# Nanobody changes against a Gryllotalpicola N-acetyltransferase

The target is an N-acetyltransferase from Gryllotalpicola, or possibly one domain of it. Its site runs from a strand (Val72, Asn73) through a loop (Phe74, Cys75) into a helix (Pro76, Ala79, Gly80, Glu83). It also takes in the loop from Arg94 to Thr96 and the following helix (Pro97, Leu100, Val103, Arg104). All structures and outcomes here are computed, not measured in an assay.

Target sequence: MDDSDTTVRDTGSRYLIAIGATDAGFLEYLDQGPRRVFLHTEVSPEFGGRGLAGQLVRAALDDVRAQGKRLVNFCPYVAGFLEKNHEWDELIDRPTPAVLEAVRAYSDR

Starting nanobody: QVQLVETGGGLVQPGGSLRLSCTASGFDSKYLYMTWYRQAPGKQRELVAVIVIRDGGTNYTDSVRGRFTISRDNTKNMVYLQMNSLKPEDTAVYYCNVYGSNSWGQGTQVTVSS

In silico complex, binder last:
């Protein structure tokens, strides 16, 4: 299968990456005002090694830009991705105290 | 396991300065941010400053912006809080924390009083 079978969709709290009809991974987020806050990225083990996490993150970052939002990142995978890929650097905000509190409250659920 | 030791607190007059230090150890690369919190008597612990571990970027709550500076020495696993132009309302126990860890030190008391 080529990349044309890979899709990414936004559920309102997660970006989901699928191959055909099969969900393969997600990037979880929350919104805090003008900021989309990336929390966690996961790709199912049986789909590992195919570059899906990178495709997911790239699609999610493009969507944040398209929606005119800012990015605050708490996901280690995305942090590593952004170290190597700078075309989204203008989107990146530092966390504010309010964002840090929102992430803590979300994690406590 | 994350371990934190805060030092540098004391008694200071309004308008004075203090520099707090924190030794932070036992954390790995999954942690992205280090923070200072404070807790005044009878109040909830509040975050006052954050530093981005990788690039050193900082942010502050409005009540301390322009007066406090968070900084880090990566080679020594040290986090600092330089506090200038101190006011009586800054009186609190100050805690550093690696954001997302459940570990807390004893904190260090800062008292601003004439």
């Amino acid at each position: 299968m080529d990349d044309s079978d890979t899709t990414v969709r936004d559920t309102g709290s997660r970006y989901l990456i699928a191959i055909g009809a099969t969900d393969a991974g997600f990037l979880e987020y929350l919104d805090q005002g003008p900021r989309r806050v990336f929390l966690h990225t996961e790709v199912s083990p049986e789909f590992g090694g195919r570059g899906l996490a990178g495709q997911l993150v790239r699609a999610a970052l493009d969507d944040v830009r398209a929606q005119g939002k800012r990015l605050v990142n708490f996901c280690p995978y995305v942090a590593g991705f952004l170290e190597k890929n700078h075309e989204w650097d203008e989107l990146i905000d530092r966390p504010t105290p309010a964002v840090l509190e929102a992430v803590r409250a979300y994690s406590d659920r | 396991q994350v371990q934190l030791v805060e030092t540098g607190g004391g008694l200071v007059q309004p308008g004075g300065s203090l520099r707090l230090s924190c030794t932070a150890s036992g954390f790995d690369s999954k942690y992205l941010y280090m923070t200072w919190y404070r807790q005044a008597p009878g109040k909830q612990r509040e975050l006052v400053a954050v530093i981005v571990i990788r690039d050193g970027g900082t942010n502050y709550t409005d009540s301390v912006r322009g007066r406090f500076t968070i900084s880090r020495d990566n080679t020594k696993n040290m986090v600092y809080l330089q506090m200038n132009s101190l006011k009586p309302e800054d009186t609190a126990v100050y805690y550093c924390n690696v954001y997302g860890s459940n570990s807390w030190g004893q904190g260090t008391q800062v008292t601003v009083s004439s």

Numbering is sequential along each chain, not by an antibody scheme. Each change is made in the binder and compared with the baseline, the best design so far.

1. What does p.Tyr33His do in CDR1? Prediction: The variant is expected to be a much weaker binder. Tyr33 lies against target Phe74 and Pro95 and hydrogen-bonds to the target backbone at Asn73. Histidine leaves no reliable binding arrangement, perhaps because its shorter ring cannot span these partners.

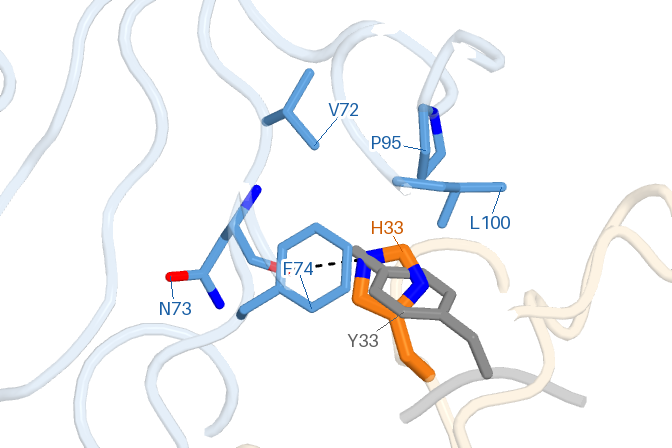
Close-up of p.Tyr33His with target Asn73, Phe74 and Pro95, showing the old side chain in gray, the new in orange and target residues in blue. Here and below, any dashes link polar atoms that lie close in one sampled model; some don't hold up in repeat predictions, and the text doesn't count them.

2. How does p.Tyr99Asp fare in CDR3? Prediction: It is predicted to impair binding severely. Tyr99 contacts target Phe74 and Leu100 and hydrogen-bonds to the backbone of target Leu100 and Arg104. With aspartate the binder's placement becomes uncertain; a small, charged group probably suits this greasy surface poorly.

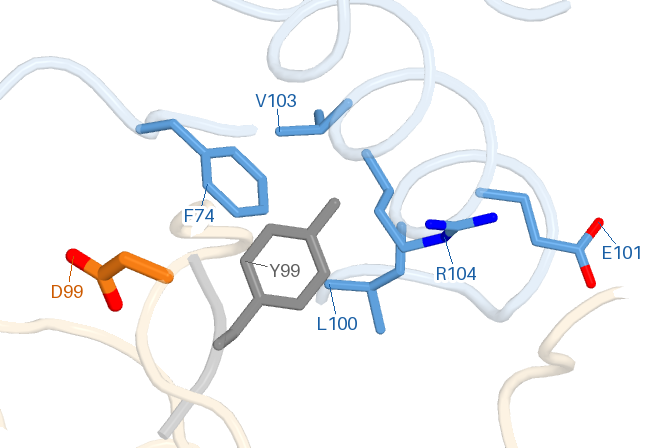
The change p.Tyr99Asp beside target Phe74, Leu100 and Arg104.

3. What follows from p.Arg54Tyr in CDR2? Prediction: This design is predicted to bind worse. Arg54 forms a salt bridge with target Glu83, whereas tyrosine only grazes target Ala79, although binder Val50 gains contact with target Pro95. A bulky, rigid ring may fit awkwardly beside this helix.

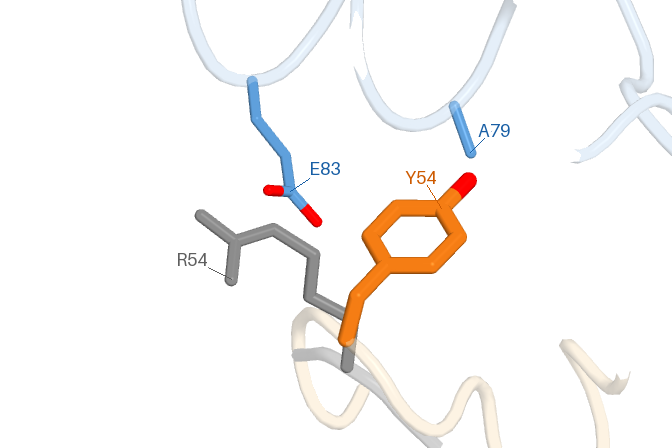
The change p.Arg54Tyr beside target Ala79 and Glu83.

4. What is the effect of p.Tyr33Phe in CDR1? Prediction: It is predicted to destabilize the complex greatly. No dependable arrangement emerges, though only a hydroxyl is removed. This suggests that the hydrogen bond to target Asn73 matters beyond the ring's contact with target Phe74 and Pro95.

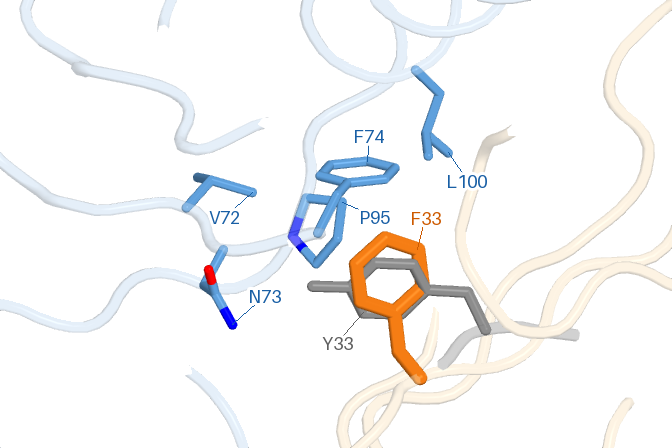
The change p.Tyr33Phe beside target Asn73, Phe74 and Pro95.

5. How does p.Leu32Thr compare, also in CDR1? Prediction: A far weaker binder is expected. Leu32 rests against target Phe74, and with threonine the binder cannot be placed with confidence. The shorter, more polar side chain probably covers that ring poorly.

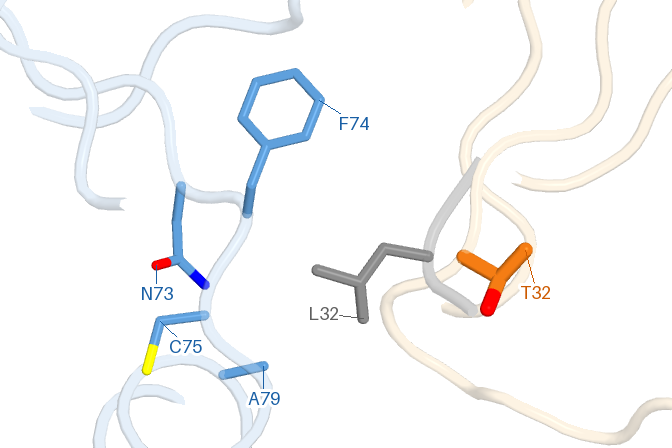
The p.Leu32Thr variant laid onto the earlier design's pose, near target Phe74 and Ala79.

6. What happens with p.Thr58Ile in CDR2? Prediction: The variant is predicted to bind far worse. Thr58 makes a backbone hydrogen bond to target Arg94, and the variant has no trustworthy docked position. Isoleucine offers the same backbone, so the contacts do not explain this result.

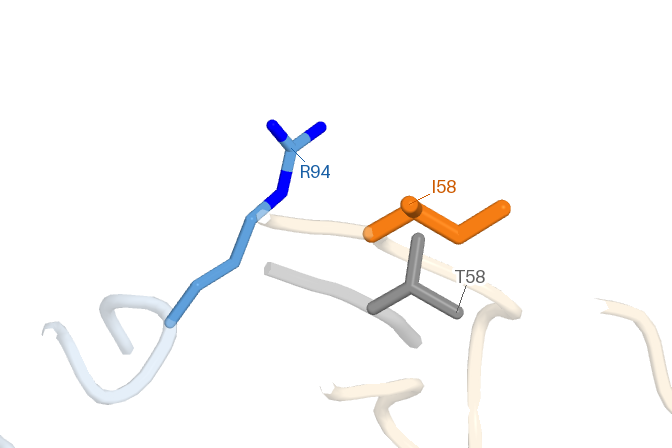
The change p.Thr58Ile beside target Arg94.

7. What does p.Val52Ala do in CDR2? Prediction: It is predicted to improve binding, and it enters the baseline. Valine only brushes target Arg94 and Pro95, while alanine settles against Arg94. Binder Asp55 gains a salt bridge to that arginine, binder Asn59 bonds to its backbone, and binder Arg54 reaches target Ala79. Binder Val50 loses target Leu100, and binder Thr58 loses its hydrogen bond. The smaller side chain may let CDR2 sit closer.

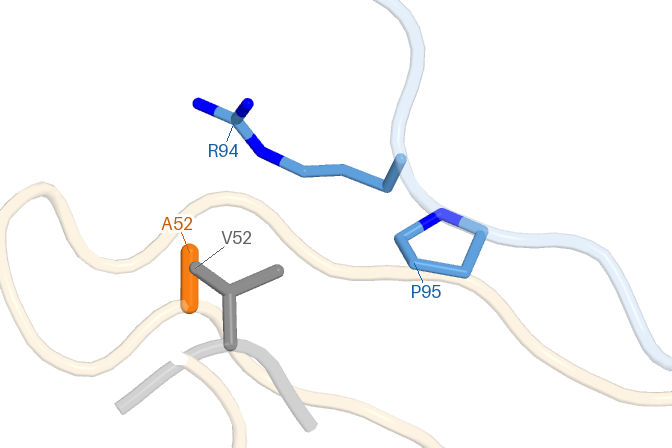
The change p.Val52Ala beside target Arg94 and Pro95.

8. With Ala52 in place, how does p.Tyr33Ile fare? Prediction: It is expected to make a much weaker binder. The nanobody docks differently, with Ile33 against target Val103 instead of tyrosine's partners Asn73, Phe74 and Pro95. Hydrophobicity alone seems insufficient here.

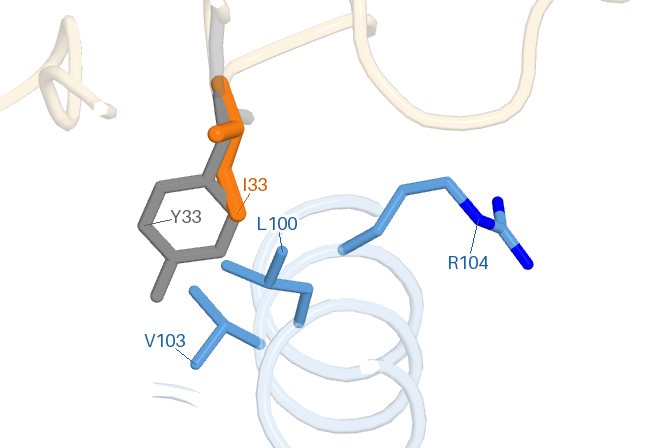
The change p.Tyr33Ile, with the old binder laid onto the new pose, near target Leu100, Val103 and Arg104.

9. What follows from p.Asn59Phe in CDR2? Prediction: The change is predicted to destabilize the complex severely. Asn59 hydrogen-bonds to the backbone of target Arg94 and Pro95. Phenylalanine's side chain cannot do so and adds bulk, either of which may explain why the docking becomes unreliable.

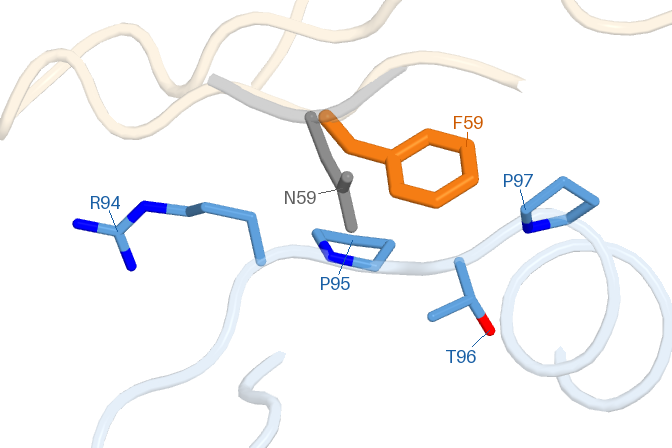
The p.Asn59Phe variant laid onto the earlier design's pose, near target Arg94, Pro95 and Thr96.

10. What is the effect of p.Tyr33Ser? Prediction: This variant is predicted to bind much worse. Its position on the target is unresolved. Serine keeps a hydroxyl but is probably too short to reach target Asn73, and it has no ring for target Phe74 and Pro95.

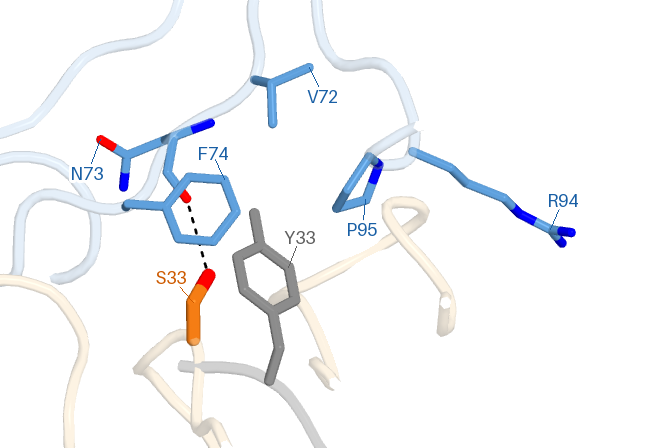
The change p.Tyr33Ser beside target Asn73, Phe74 and Pro95.

11. How does p.Tyr99Phe compare in CDR3? Prediction: It is expected to give a stronger binder, and it joins Ala52 in the baseline. Phenylalanine gives up tyrosine's hydrogen bonds but keeps target Phe74 and Leu100 and adds packing against Val103 and Arg104. Binder Lys30 gains contact with target Pro76, and binder Val50 regains target Leu100, while binder Ala52 and Asn59 let go of target Arg94. This patch appears to favor a wholly nonpolar ring.

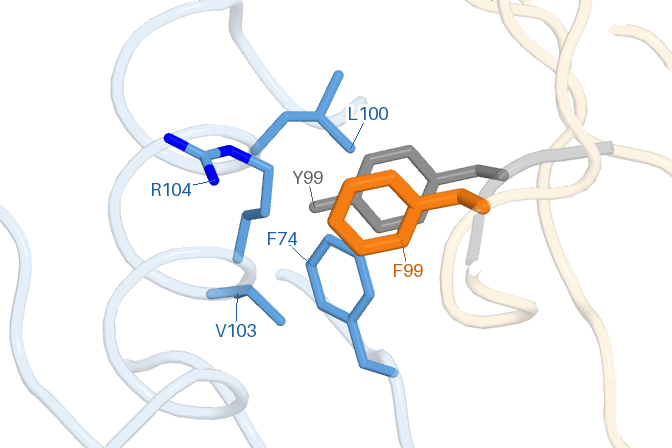
The change p.Tyr99Phe beside target Phe74, Leu100, Val103 and Arg104.

12. What does p.Leu32Ser do to this baseline? Prediction: It is predicted to impair binding greatly. Leu32 now touches target Phe74 and Ala79, whereas serine holds no lasting contact and the binder shifts. Binder Lys30 leaves target Pro76, binder Arg54 leaves target Ala79, and binder Tyr33 loses its bond to target Asn73. New contacts with target Thr96, Leu100 and Glu101 apparently do not compensate.

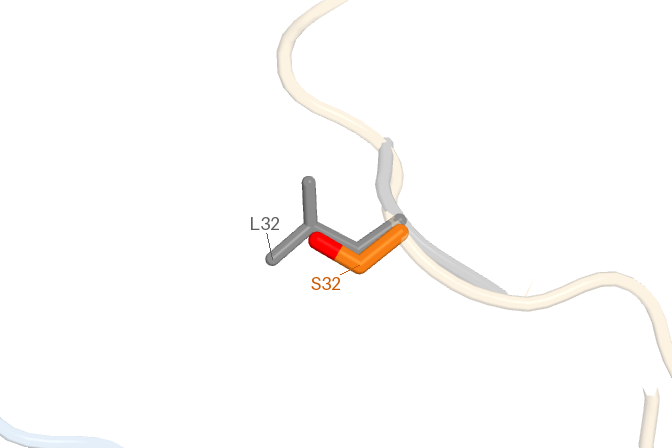
The change p.Leu32Ser, with the old binder laid onto the new pose and no target residue close enough to be drawn.

13. What happens with p.Leu32Tyr? Prediction: The design is expected to be a far weaker binder. No convincing docking emerges. Tyrosine may be too large for leucine's space by target Phe74 and Ala79; with threonine and serine, this points to a need for a medium-sized nonpolar group.

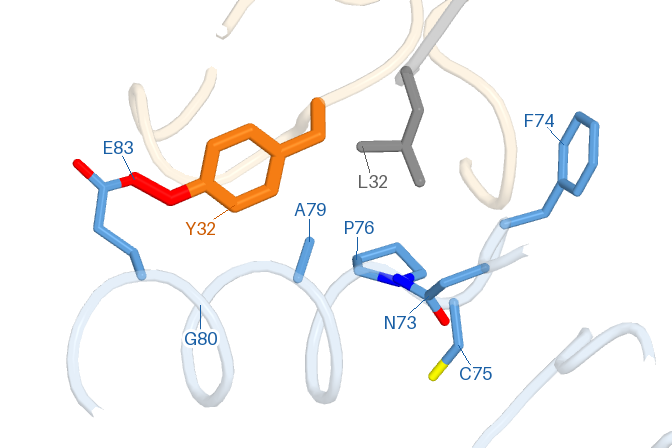
The change p.Leu32Tyr beside target Phe74, Pro76 and Ala79.

14. How does p.Tyr33Trp fare? Prediction: Binding is predicted to be much worse. The binder's placement is again uncertain. Tryptophan is aromatic and can donate a hydrogen bond, but it probably cannot reproduce tyrosine's geometry among target Asn73, Phe74 and Pro95.

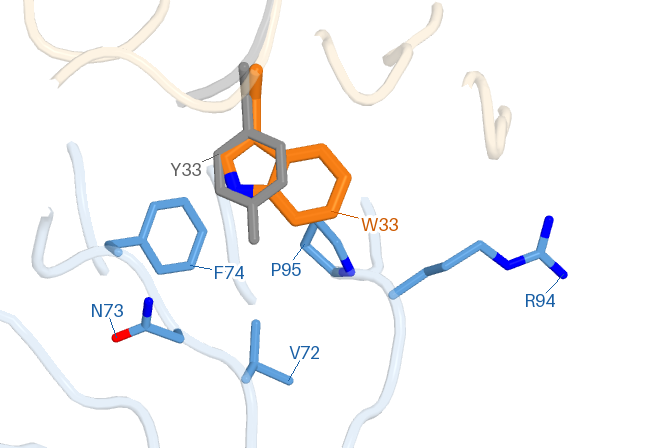
The change p.Tyr33Trp beside target Asn73, Phe74 and Pro95.

15. What follows from p.Arg54Lys? Prediction: The variant is predicted to bind about as well, and the baseline keeps arginine. Lysine preserves the salt bridge with target Glu83 but loses arginine's packing against that residue and target Ala79, which seems to contribute little.

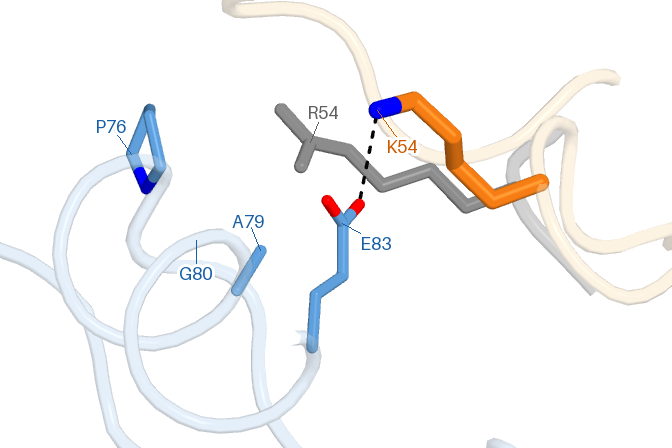
The change p.Arg54Lys beside target Ala79 and Glu83.

16. What is the effect of p.Arg54Gly? Prediction: Binding is predicted to stay about the same, and the baseline stands. Glycine makes no persistent target contact, so even the salt bridge to target Glu83 appears dispensable here. Tyrosine's setback in trial 3 may therefore reflect its bulk or the earlier baseline more than the lost charge.

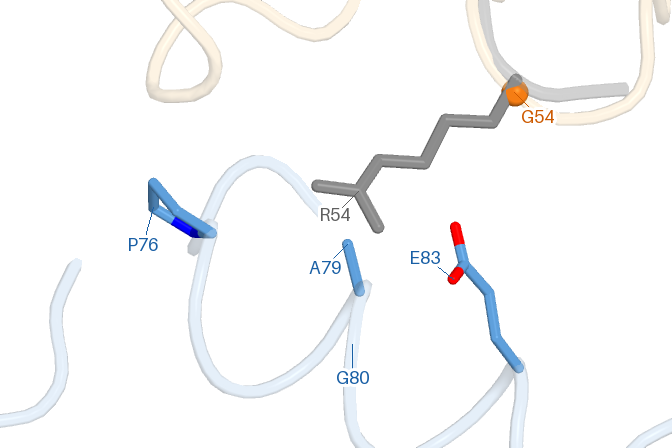
The change p.Arg54Gly beside target Ala79 and Glu83.

17. What does p.Phe99Ala do? Prediction: It is predicted to destabilize the complex greatly. Phe99 spans target Phe74, Leu100, Val103 and Arg104, whereas alanine only skims Leu100. Binder Lys30 and Val50 lose target Pro76 and Leu100, respectively, though binder Ala52 regains target Arg94. The ring probably anchors this part of the interface.

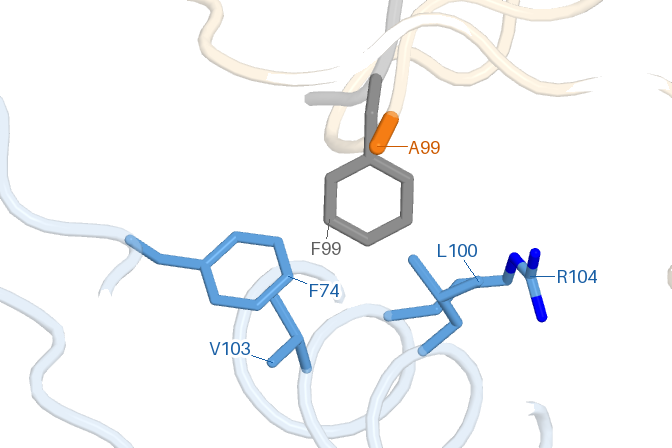
The change p.Phe99Ala beside target Phe74, Leu100, Val103 and Arg104.

The best design overall is p.Val52Ala + p.Tyr99Phe. It is predicted to bind far better than the starting nanobody, and its interface is modelled with confidence.

Final nanobody: QVQLVETGGGLVQPGGSLRLSCTASGFDSKYLYMTWYRQAPGKQRELVAVIAIRDGGTNYTDSVRGRFTISRDNTKNMVYLQMNSLKPEDTAVYYCNVFGSNSWGQGTQVTVSS

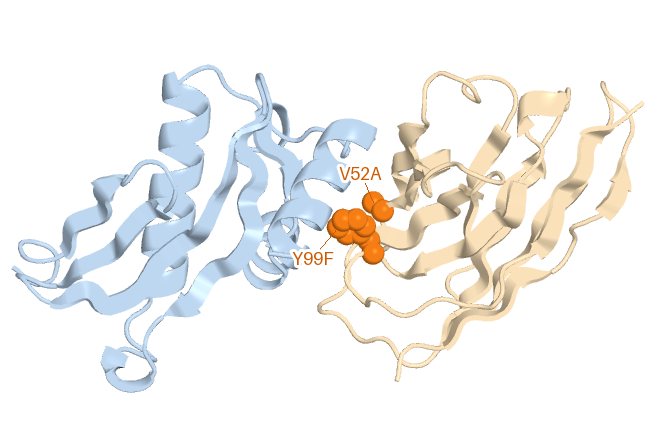
The whole final complex, with the target in pale blue, the binder in pale orange and the changed side chains, Ala52 and Phe99, as orange spheres.

The predictions favor a binder that surrounds target Phe74 with three side chains. Position 32 suits leucine, which also meets target Ala79. Position 33 suits tyrosine, with its ring against target Pro95 and a hydrogen bond to the backbone of target Asn73. Position 99 suits phenylalanine, which extends over target Leu100, Val103 and Arg104. Along the target's Arg94 to Thr96 loop, they favor a small alanine at binder position 52, threonine at 58 and a hydrogen-bonding asparagine at 59. Binder Lys30, Leu47 and Val50 add packing but are not varied in these trials.

The predictions argue against every tested replacement of binder Tyr33, small polar or large aromatic residues at 32, isoleucine at 58, phenylalanine at 59, and alanine or aspartate at 99. Binder position 54 is more forgiving: arginine, lysine and glycine all serve, and only tyrosine is disfavored among those tried.